# Side-chain swaps in a nanobody against a Lactococcus Spx/MgsR protein

The target was an Spx/MgsR family regulatory protein from Lactococcus, a family that binds RNA polymerase. The site was a mostly helical patch with hydrophobic side chains set among acidic ones.

Target sequence: MIRVFKNRSYNFAIERIKKLFDDYHVSYEILTPTRLKREYILHILKISDNGFEQIMVSKMKGKKLYDQVFGDEDIEKFTVNEMIDILLINPRLIKTPIIFNDTQLLVGYDPDGIRLFLPRIRQRHFKVQQEGRAK

Starting nanobody: QVQLVESGGGLVQAGGSLRLSCAASGILALIYALGWYRQAPGKERELVAGIARVSGSTYYADSVKGRFTISRDNAKNTVYLQMNSLKPEDTAVYYCAAARYSPEPLYYWGQGTQVTVSS

Structure prediction before any mutation:
């Protein structure tokens, strides 16, 4: 149910997220650009606070890519569906990492924010296992 | 709306070379690929070469690999097809094409340019 979007082969933040989820036995799926679907972007936008602005790389940091994709076009002229299509064909326009489930969204690496995806019940089980393993 | 204008076709002897140009204009943000198709008399239109608009990844039909090169000039929104070692079998009308990503695939076509390779 938890999905982690990445758009690069190696990403230090992604490896930290994977290690944290693996250590806490949290199930997750890695989404690469080829696995990205319209329905995922629609869902992310639905649960986002700021829509495309929240999930797209900034124009300052991504100027070269914005120039290549949009040229001189006014980005605000595109419909929601058109913008989703542009993101699907140019996934480097999407910030990484993006971590989401049915109701929660985290865009970018936030070590405190990622802990909201961890189960409280797993913390209790971990304590019991450690005591049993302290031999 | 996307508009495509081809140029560079003509008559050439076998073994010769030609360079086709395709100038693209209009709203290109939704175009994921540009490319060249060709159609010989009595045959179906076939994909010759393609290039991803942003990434630059290329595709070639087996019949032209090693002889044709597709390239682009991002500043001019122009795609080129360098055709070397031309054969009579390459004789066709060459069409520039742009592929739009949408719920229904859309293709924009140029007017075509004739390439004739004499023996």
């Amino acid at each position: 149910m938890i999905r982690v979007f990445k758009n690069r082969s190696y990403n230090f933040a992604i490896e930290r997220i994977k290690k944290l989820f693996d250590d806490y036995h949290v199930s997750y799926e890695i989404l690469t650009p080829t696995r990205l679907k319209r329905e995922y972007i629609l869902h992310i936008l639905k649960i986002s606070d700021n829509g495309f602005e929240q999930i797209m790389v900034s124009k300052m940091k991504g100027k070269k890519l914005y120039d290549q994709v949009f040229g001189d076009e006014d980005i605000e002229k595109f419909t929601v569906n058109e913008m989703i299509d542009i993101l699907l064909i140019n996934p480097r326009l999407i910030k990484t990492p993006i971590i989401f489930n049915d109701t929660q969204l985290l865009v970018g690496y936030d070590p405190d924010g990622i802990r909201l995806f961890l189960p409280r019940i797993r913390q209790r089980h971990f304590k019991v296992q450690q005591e049993g393993r302290a031999k | 709306q996307v508009q495509l204008v081809e140029s560079g076709g003509g008559l050439v002897q076998a073994g010769g070379s030609l360079r086709l140009s395709c100038a693209a204009s209009g709203i290109l943000a939704l175009i994921y690929a540009l490319g060249w198709y060709r159609q010989a008399p009595g045959k179906e239109r076939e994909l010759v070469a393609g290039i991803a608009r942003v990434s630059g990844s290329t595709y070639y039909a087996d019949s032209v690999k090693g002889r044709f090169t597709i390239s682009r000039d991002n500043a001019k929104n122009t795609v080129y097809l360098q055709m070397n070692s031309l054969k009579p079998e390459d004789t066709a009308v060459y069409y520039c094409a742009a592929a739009r990503y949408s719920p229904e695939p859309l293709y924009y076509w140029g007017q075509g340019t004739q390439v004739t390779v004499s023996s």

Initially, the nanobody's CDR1 lay against target E73, F78, E82, I86 and I89. CDR2 met target Q68 and V69, and CDR3 reached target E82, D85, L88 and I89. Numbering is sequential along each chain, not an antibody scheme, and residues belong to the nanobody unless labelled as the target's.

All structures and binding effects described here were predicted by computation, not measured at the bench. Each variant was built from, and compared with, the best design up to that point, called the parent sequence.

## L30G+R53K

L30 in CDR1 rested against target E82 and I86, while R53 in CDR2 hydrogen-bonded to the backbone of target Q68 and V69. Swapping both was predicted to be strongly deleterious, and no reliable binding pose emerged. Glycine removed a hydrophobic side chain and lysine offered fewer hydrogen-bonding options than arginine, so either could have been responsible.

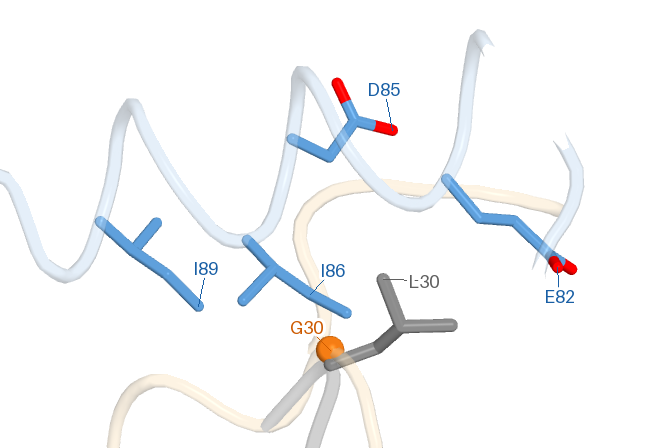
L30G, overlaid on the parent's pose, with the old side chain gray, the new residue orange and target E82, D85, I86 and I89 blue. Here and below, any dashes link polar atoms that lie close in one sampled model; the description keeps to bonds found in a majority of the models.

## R53W+R100L

Two arginines were replaced: R53, which held the backbone of target Q68 and V69, and R100 in CDR3, which formed a salt bridge with target E82. The predicted effect was severely deleterious. The nanobody could not be placed with confidence, perhaps because neither hydrophobic replacement could reproduce those polar interactions.

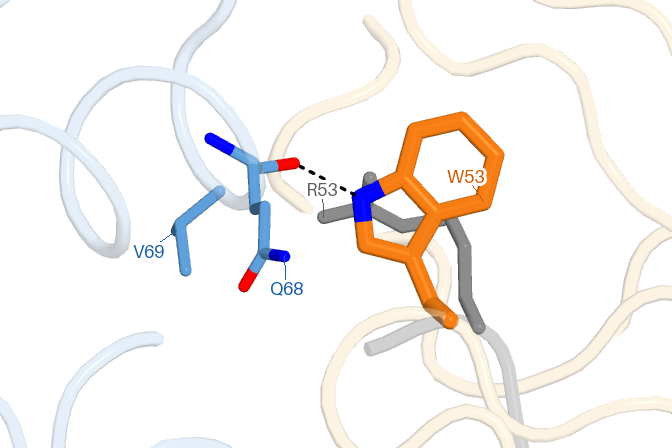
R53W beside target Q68 and V69.

## R53F+V54F

R53 and V54 both engaged target Q68 and V69, one by hydrogen bonding and the other by packing. Phenylalanine at both positions was predicted to be strongly deleterious. No convincing complex formed in the model. The rings could not replace arginine's hydrogen bonds and may have been too bulky together.

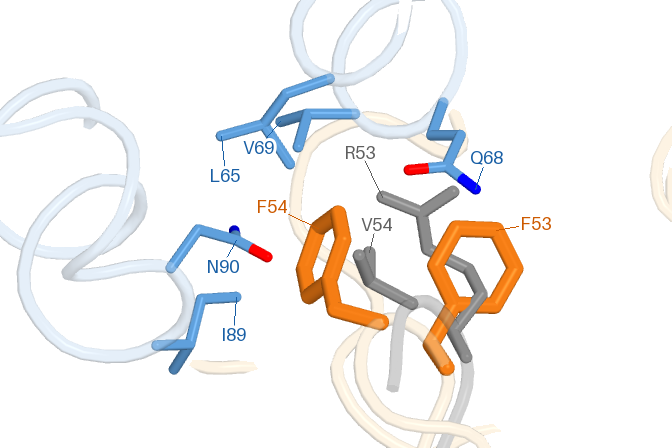
R53F+V54F, overlaid on the parent's pose, with target L65, Q68, V69, I89 and N90.

## Y32G

Y32 in CDR1 leaned on target I89. Removing its ring was predicted to be neutral, and the parent sequence stayed. G32 only grazed that isoleucine, and Y101 lost its packing against target D85, L88 and I89, but R100 gained a salt bridge to target D85. The gain may have offset the losses.

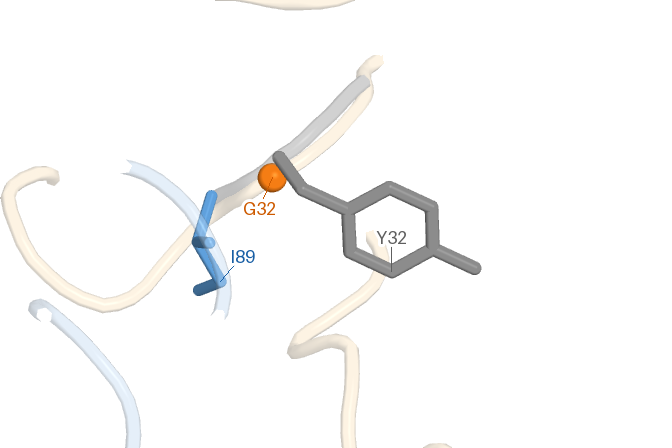
Y32G beside target I89.

## A29Q+L30K

In CDR1, A29 sat against target F78, and L30 against target E82 and I86. This pair of swaps came out as strongly deleterious in the prediction, with no dependable pose. Long polar side chains probably suited this largely hydrophobic spot poorly, even with an acid near the lysine.

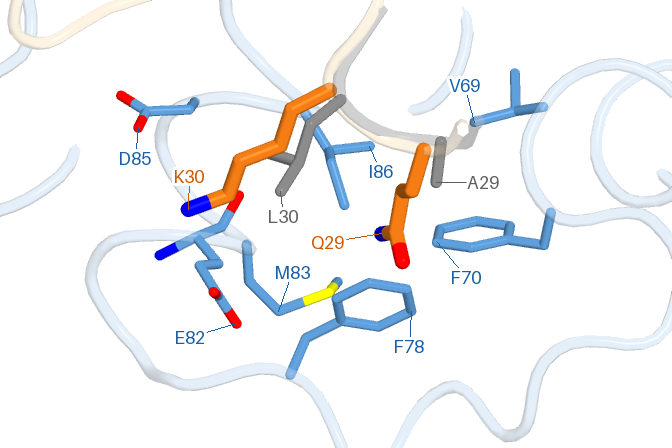
A29Q+L30K, overlaid on the parent's pose, with target V69, F70, F78, E82, M83, D85 and I86.

## Y32F+Y101V

Both tyrosines touched target I89, and Y101 in CDR3 also covered target D85 and L88. Their replacement was predicted to be neutral and was not kept. F32 preserved the packing of Y32, whereas V101 merely brushed target D85 and I89. Apparently neither the hydroxyl at 32 nor the ring at 101 was essential.

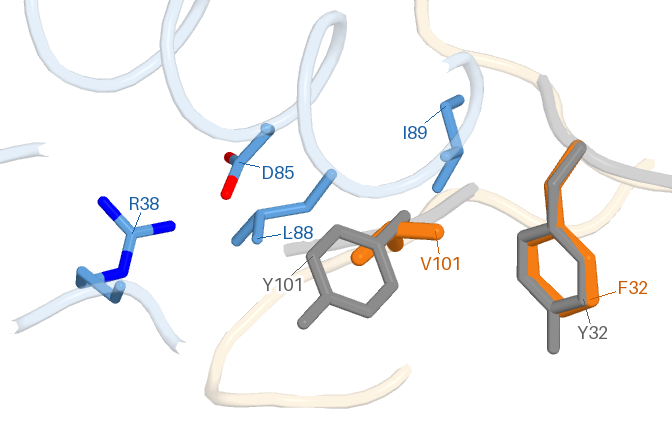
Y32F+Y101V with target R38, D85, L88 and I89.

## I27S

I27 in CDR1 lay against target E73 and F78. Serine here was predicted to be beneficial, and the variant became the parent sequence. S27 hydrogen-bonded to target E73, suggesting that a small hydroxyl group made a better neighbour for the carboxylate than a branched hydrocarbon had.

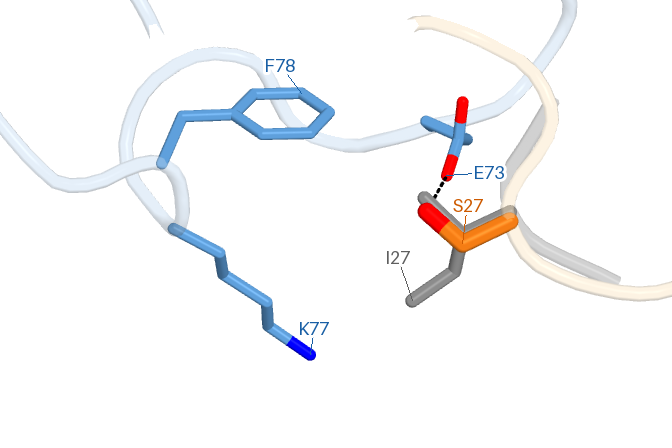
I27S with target E73, K77 and F78.

## L30T

L30, in contact with target E82 and I86, was now swapped alone. Threonine was predicted to be strongly deleterious. It still touched both residues, and L28 gained a backbone hydrogen bond to target E73, so the contacts did not explain the drop. Possibly the shorter, more polar side chain buried the surface less well.

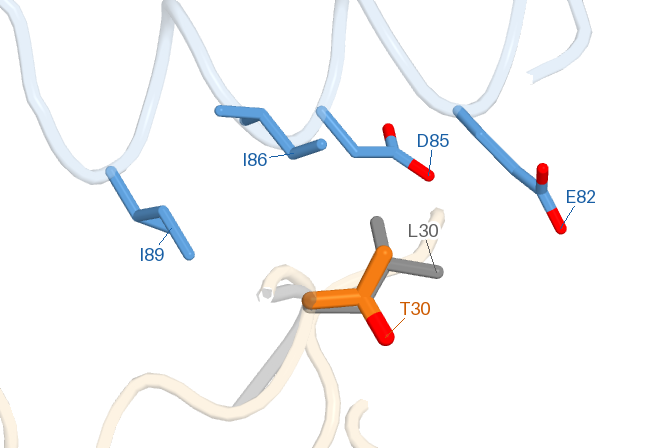
L30T with target E82, D85, I86 and I89.

## L30E

The same leucine, lying over target E82 and I86, became glutamate. The prediction was again strongly deleterious, this time without a credible pose. The swap would have put a negative charge on a hydrophobic surface near target E82 and D85, where both burial and repulsion were likely costs.

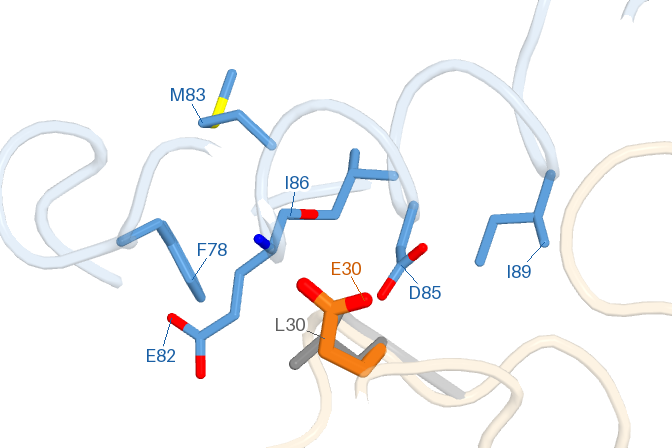
L30E, overlaid on the parent's pose, with target F78, E82, M83, D85, I86 and I89.

## S55E+L106P

Neither S55 in CDR2 nor L106 in CDR3 had a consistent contact with the target. Together the swaps were predicted to be beneficial, and both entered the parent sequence. The new residues made no lasting contact either, but L28 gained a backbone hydrogen bond to target E73 and R100 lost its salt bridge to target E82. These shifts offered no clear explanation, though an indirect effect on loop shape was plausible.

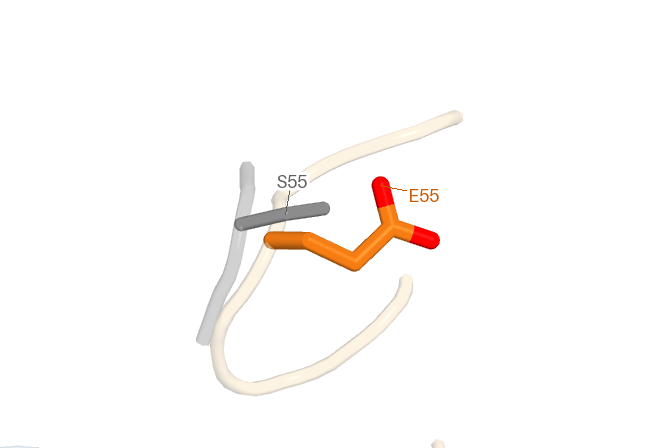
S55E, with no target residue near enough to draw.

## R100K+Y101F

By now R100 had no regular partner on the target, while Y101 rested on target L88 and I89. These conservative swaps were predicted to be neutral and were left behind. K100 just reached target I89, and F101 packed against target D85 instead, seemingly an even trade.

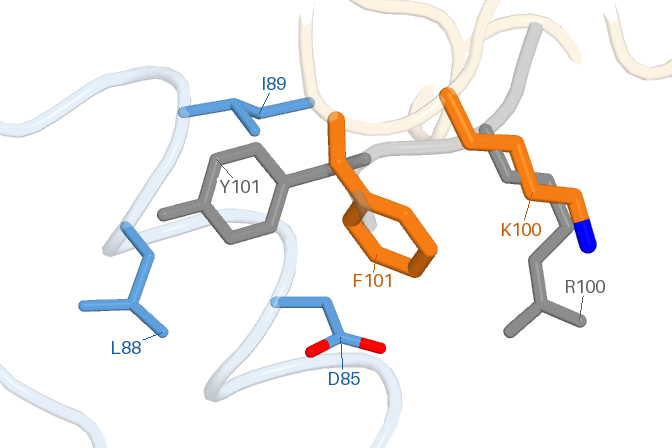
R100K+Y101F with target D85, L88 and I89.

## L28V+Y32G

In CDR1, L28 made a backbone hydrogen bond to target E73, and Y32 contacted target I89. The predicted outcome was neutral, leaving the parent sequence unchanged. V28 kept the bond, as might be expected of a backbone interaction, while G32 hardly met the isoleucine. A29 picked up packing against target V69 and S27 lost its bond to target E73, changes that may have cancelled.

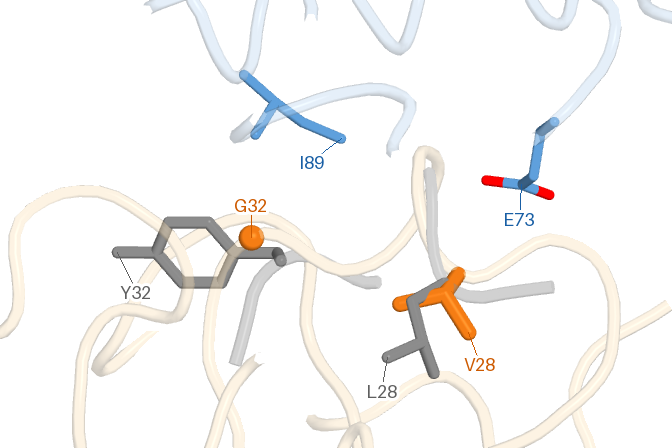
L28V+Y32G with target E73 and I89.

## Y32G+R100K

Y32 still lay on target I89, and R100 still lacked a stable contact. This combination was predicted to be beneficial and became the parent sequence. G32 scarcely touched the target, but K100 packed against target D85 and I89 and formed a salt bridge with that aspartate. L28 lost its bond to target E73. Each swap had previously appeared only in neutral variants, so they probably cooperated, with removal of the ring making room for lysine.

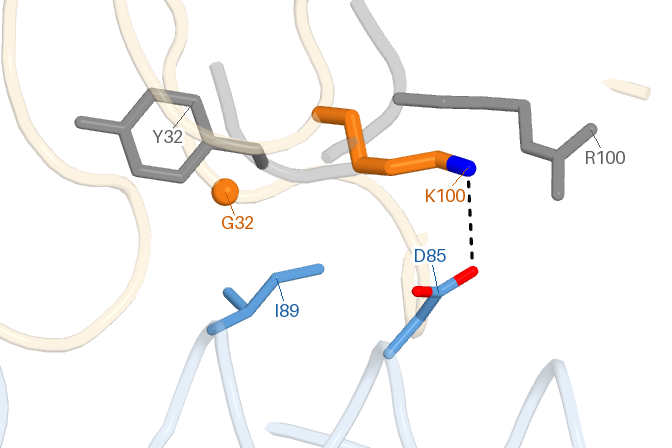
Y32G+R100K with target D85 and I89.

## Y101S

Y101 covered target L88 and I89. Trimming it to serine was neutral in the prediction, and the swap was not carried forward. S101 had no persistent target contact, which again suggested that the ring's packing contributed little.

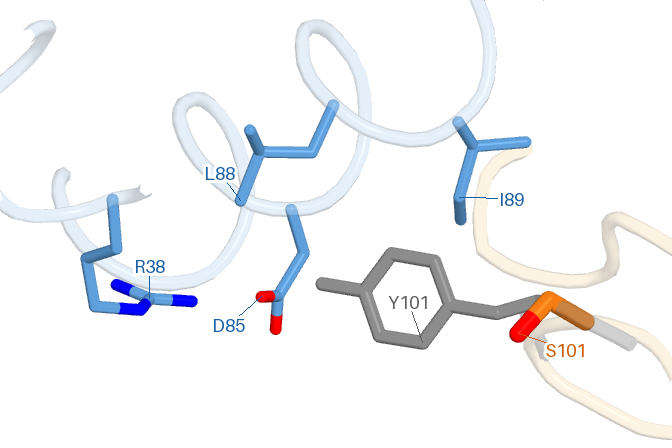
Y101S with target R38, D85, L88 and I89.

## G32N

G32 made only glancing contact with target I89. Asparagine in its place was predicted to be deleterious. N32 packed against that isoleucine, while K100 lost both its contact there and its salt bridge to target D85, and A29 came away from target I86. The added side chain probably competed with lysine for space.

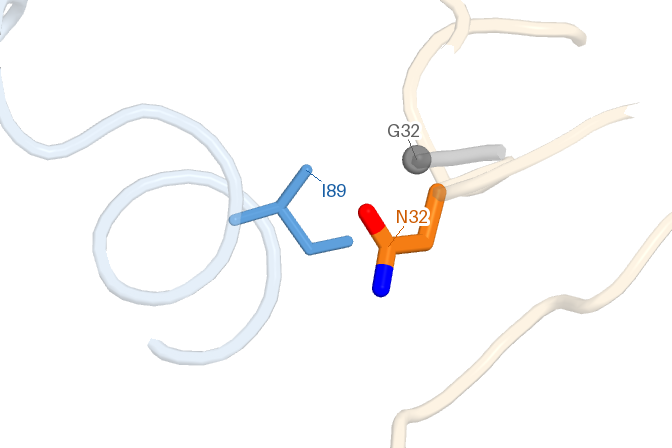
G32N beside target I89.

## S27D+R53P

S27 hydrogen-bonded to target E73, and R53 to the backbone of target Q68 and V69. Replacing both was predicted to be strongly deleterious, leaving no trustworthy pose. Aspartate could have repelled the glutamate, while proline could donate no hydrogen bond and may have distorted CDR2. Their effects could not be separated.

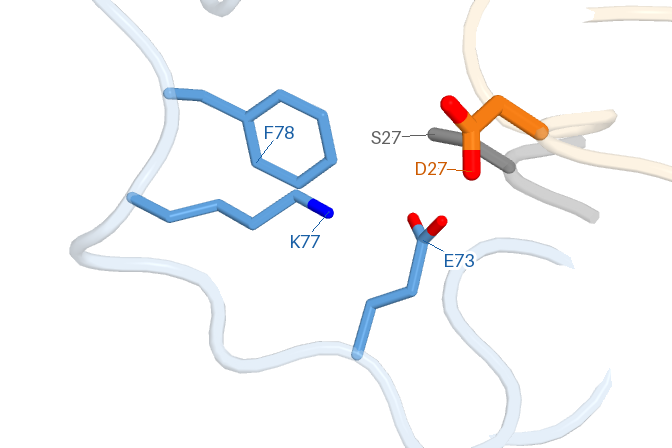
S27D with target E73, K77 and F78.

## V54S

V54 nestled against target Q68 and V69. Serine at this position was predicted to be strongly deleterious. The modelled nanobody shifted: S54 met target P91, R53 lost its backbone hydrogen bonds, A29 moved from target F78 to target V69, and framework N74 gained a backbone hydrogen bond to target Q68. Valine's hydrophobic packing had probably kept CDR2 in register.

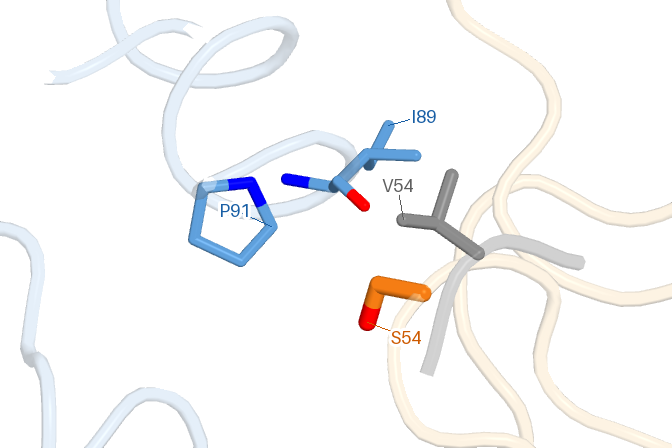
V54S, with the parent nanobody overlaid on the new pose, near target I89 and P91.

## The final design: I27S+Y32G+S55E+R100K+L106P

The best design was the parent sequence established by Y32G+R100K. Its accumulated swaps were predicted to be strongly beneficial relative to the start, although the modelled interface was only moderately confident.

Final nanobody: QVQLVESGGGLVQAGGSLRLSCAASGSLALIGALGWYRQAPGKERELVAGIARVEGSTYYADSVKGRFTISRDNAKNTVYLQMNSLKPEDTAVYYCAAAKYSPEPPYYWGQGTQVTVSS

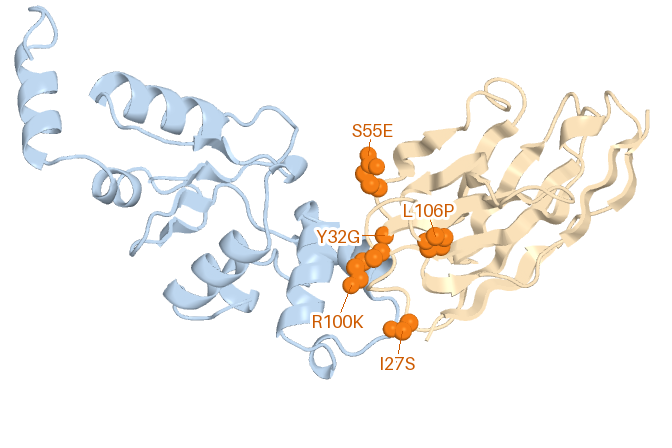
The final complex, with the target pale blue, the nanobody pale orange and the side chains changed from the start as orange spheres.

The predictions favored a hydrophobic centre with polar partners for the surrounding acids. That centre comprised a small A29 against target F70, F78 and I86, L30 against target E82 and I86, and V54 against target Q68 and V69. Single swaps gave the clearest support for keeping hydrophobic residues at 30 and 54. Arginine at 53, bonding to the target backbone, also appeared preferred, although neither it nor A29 was ever changed alone.

At the edges, the models favored a small hydrogen-bond donor at 27 for target E73, and lysine at 100 for target D85, paired with glycine at 32. Position 101 tolerated smaller side chains, while E55 and P106 helped as a pair without steady contacts of their own. The predictions argued against polar or charged residues at 30, serine at 54, replacing R53, and crowding K100 with a side chain at 32.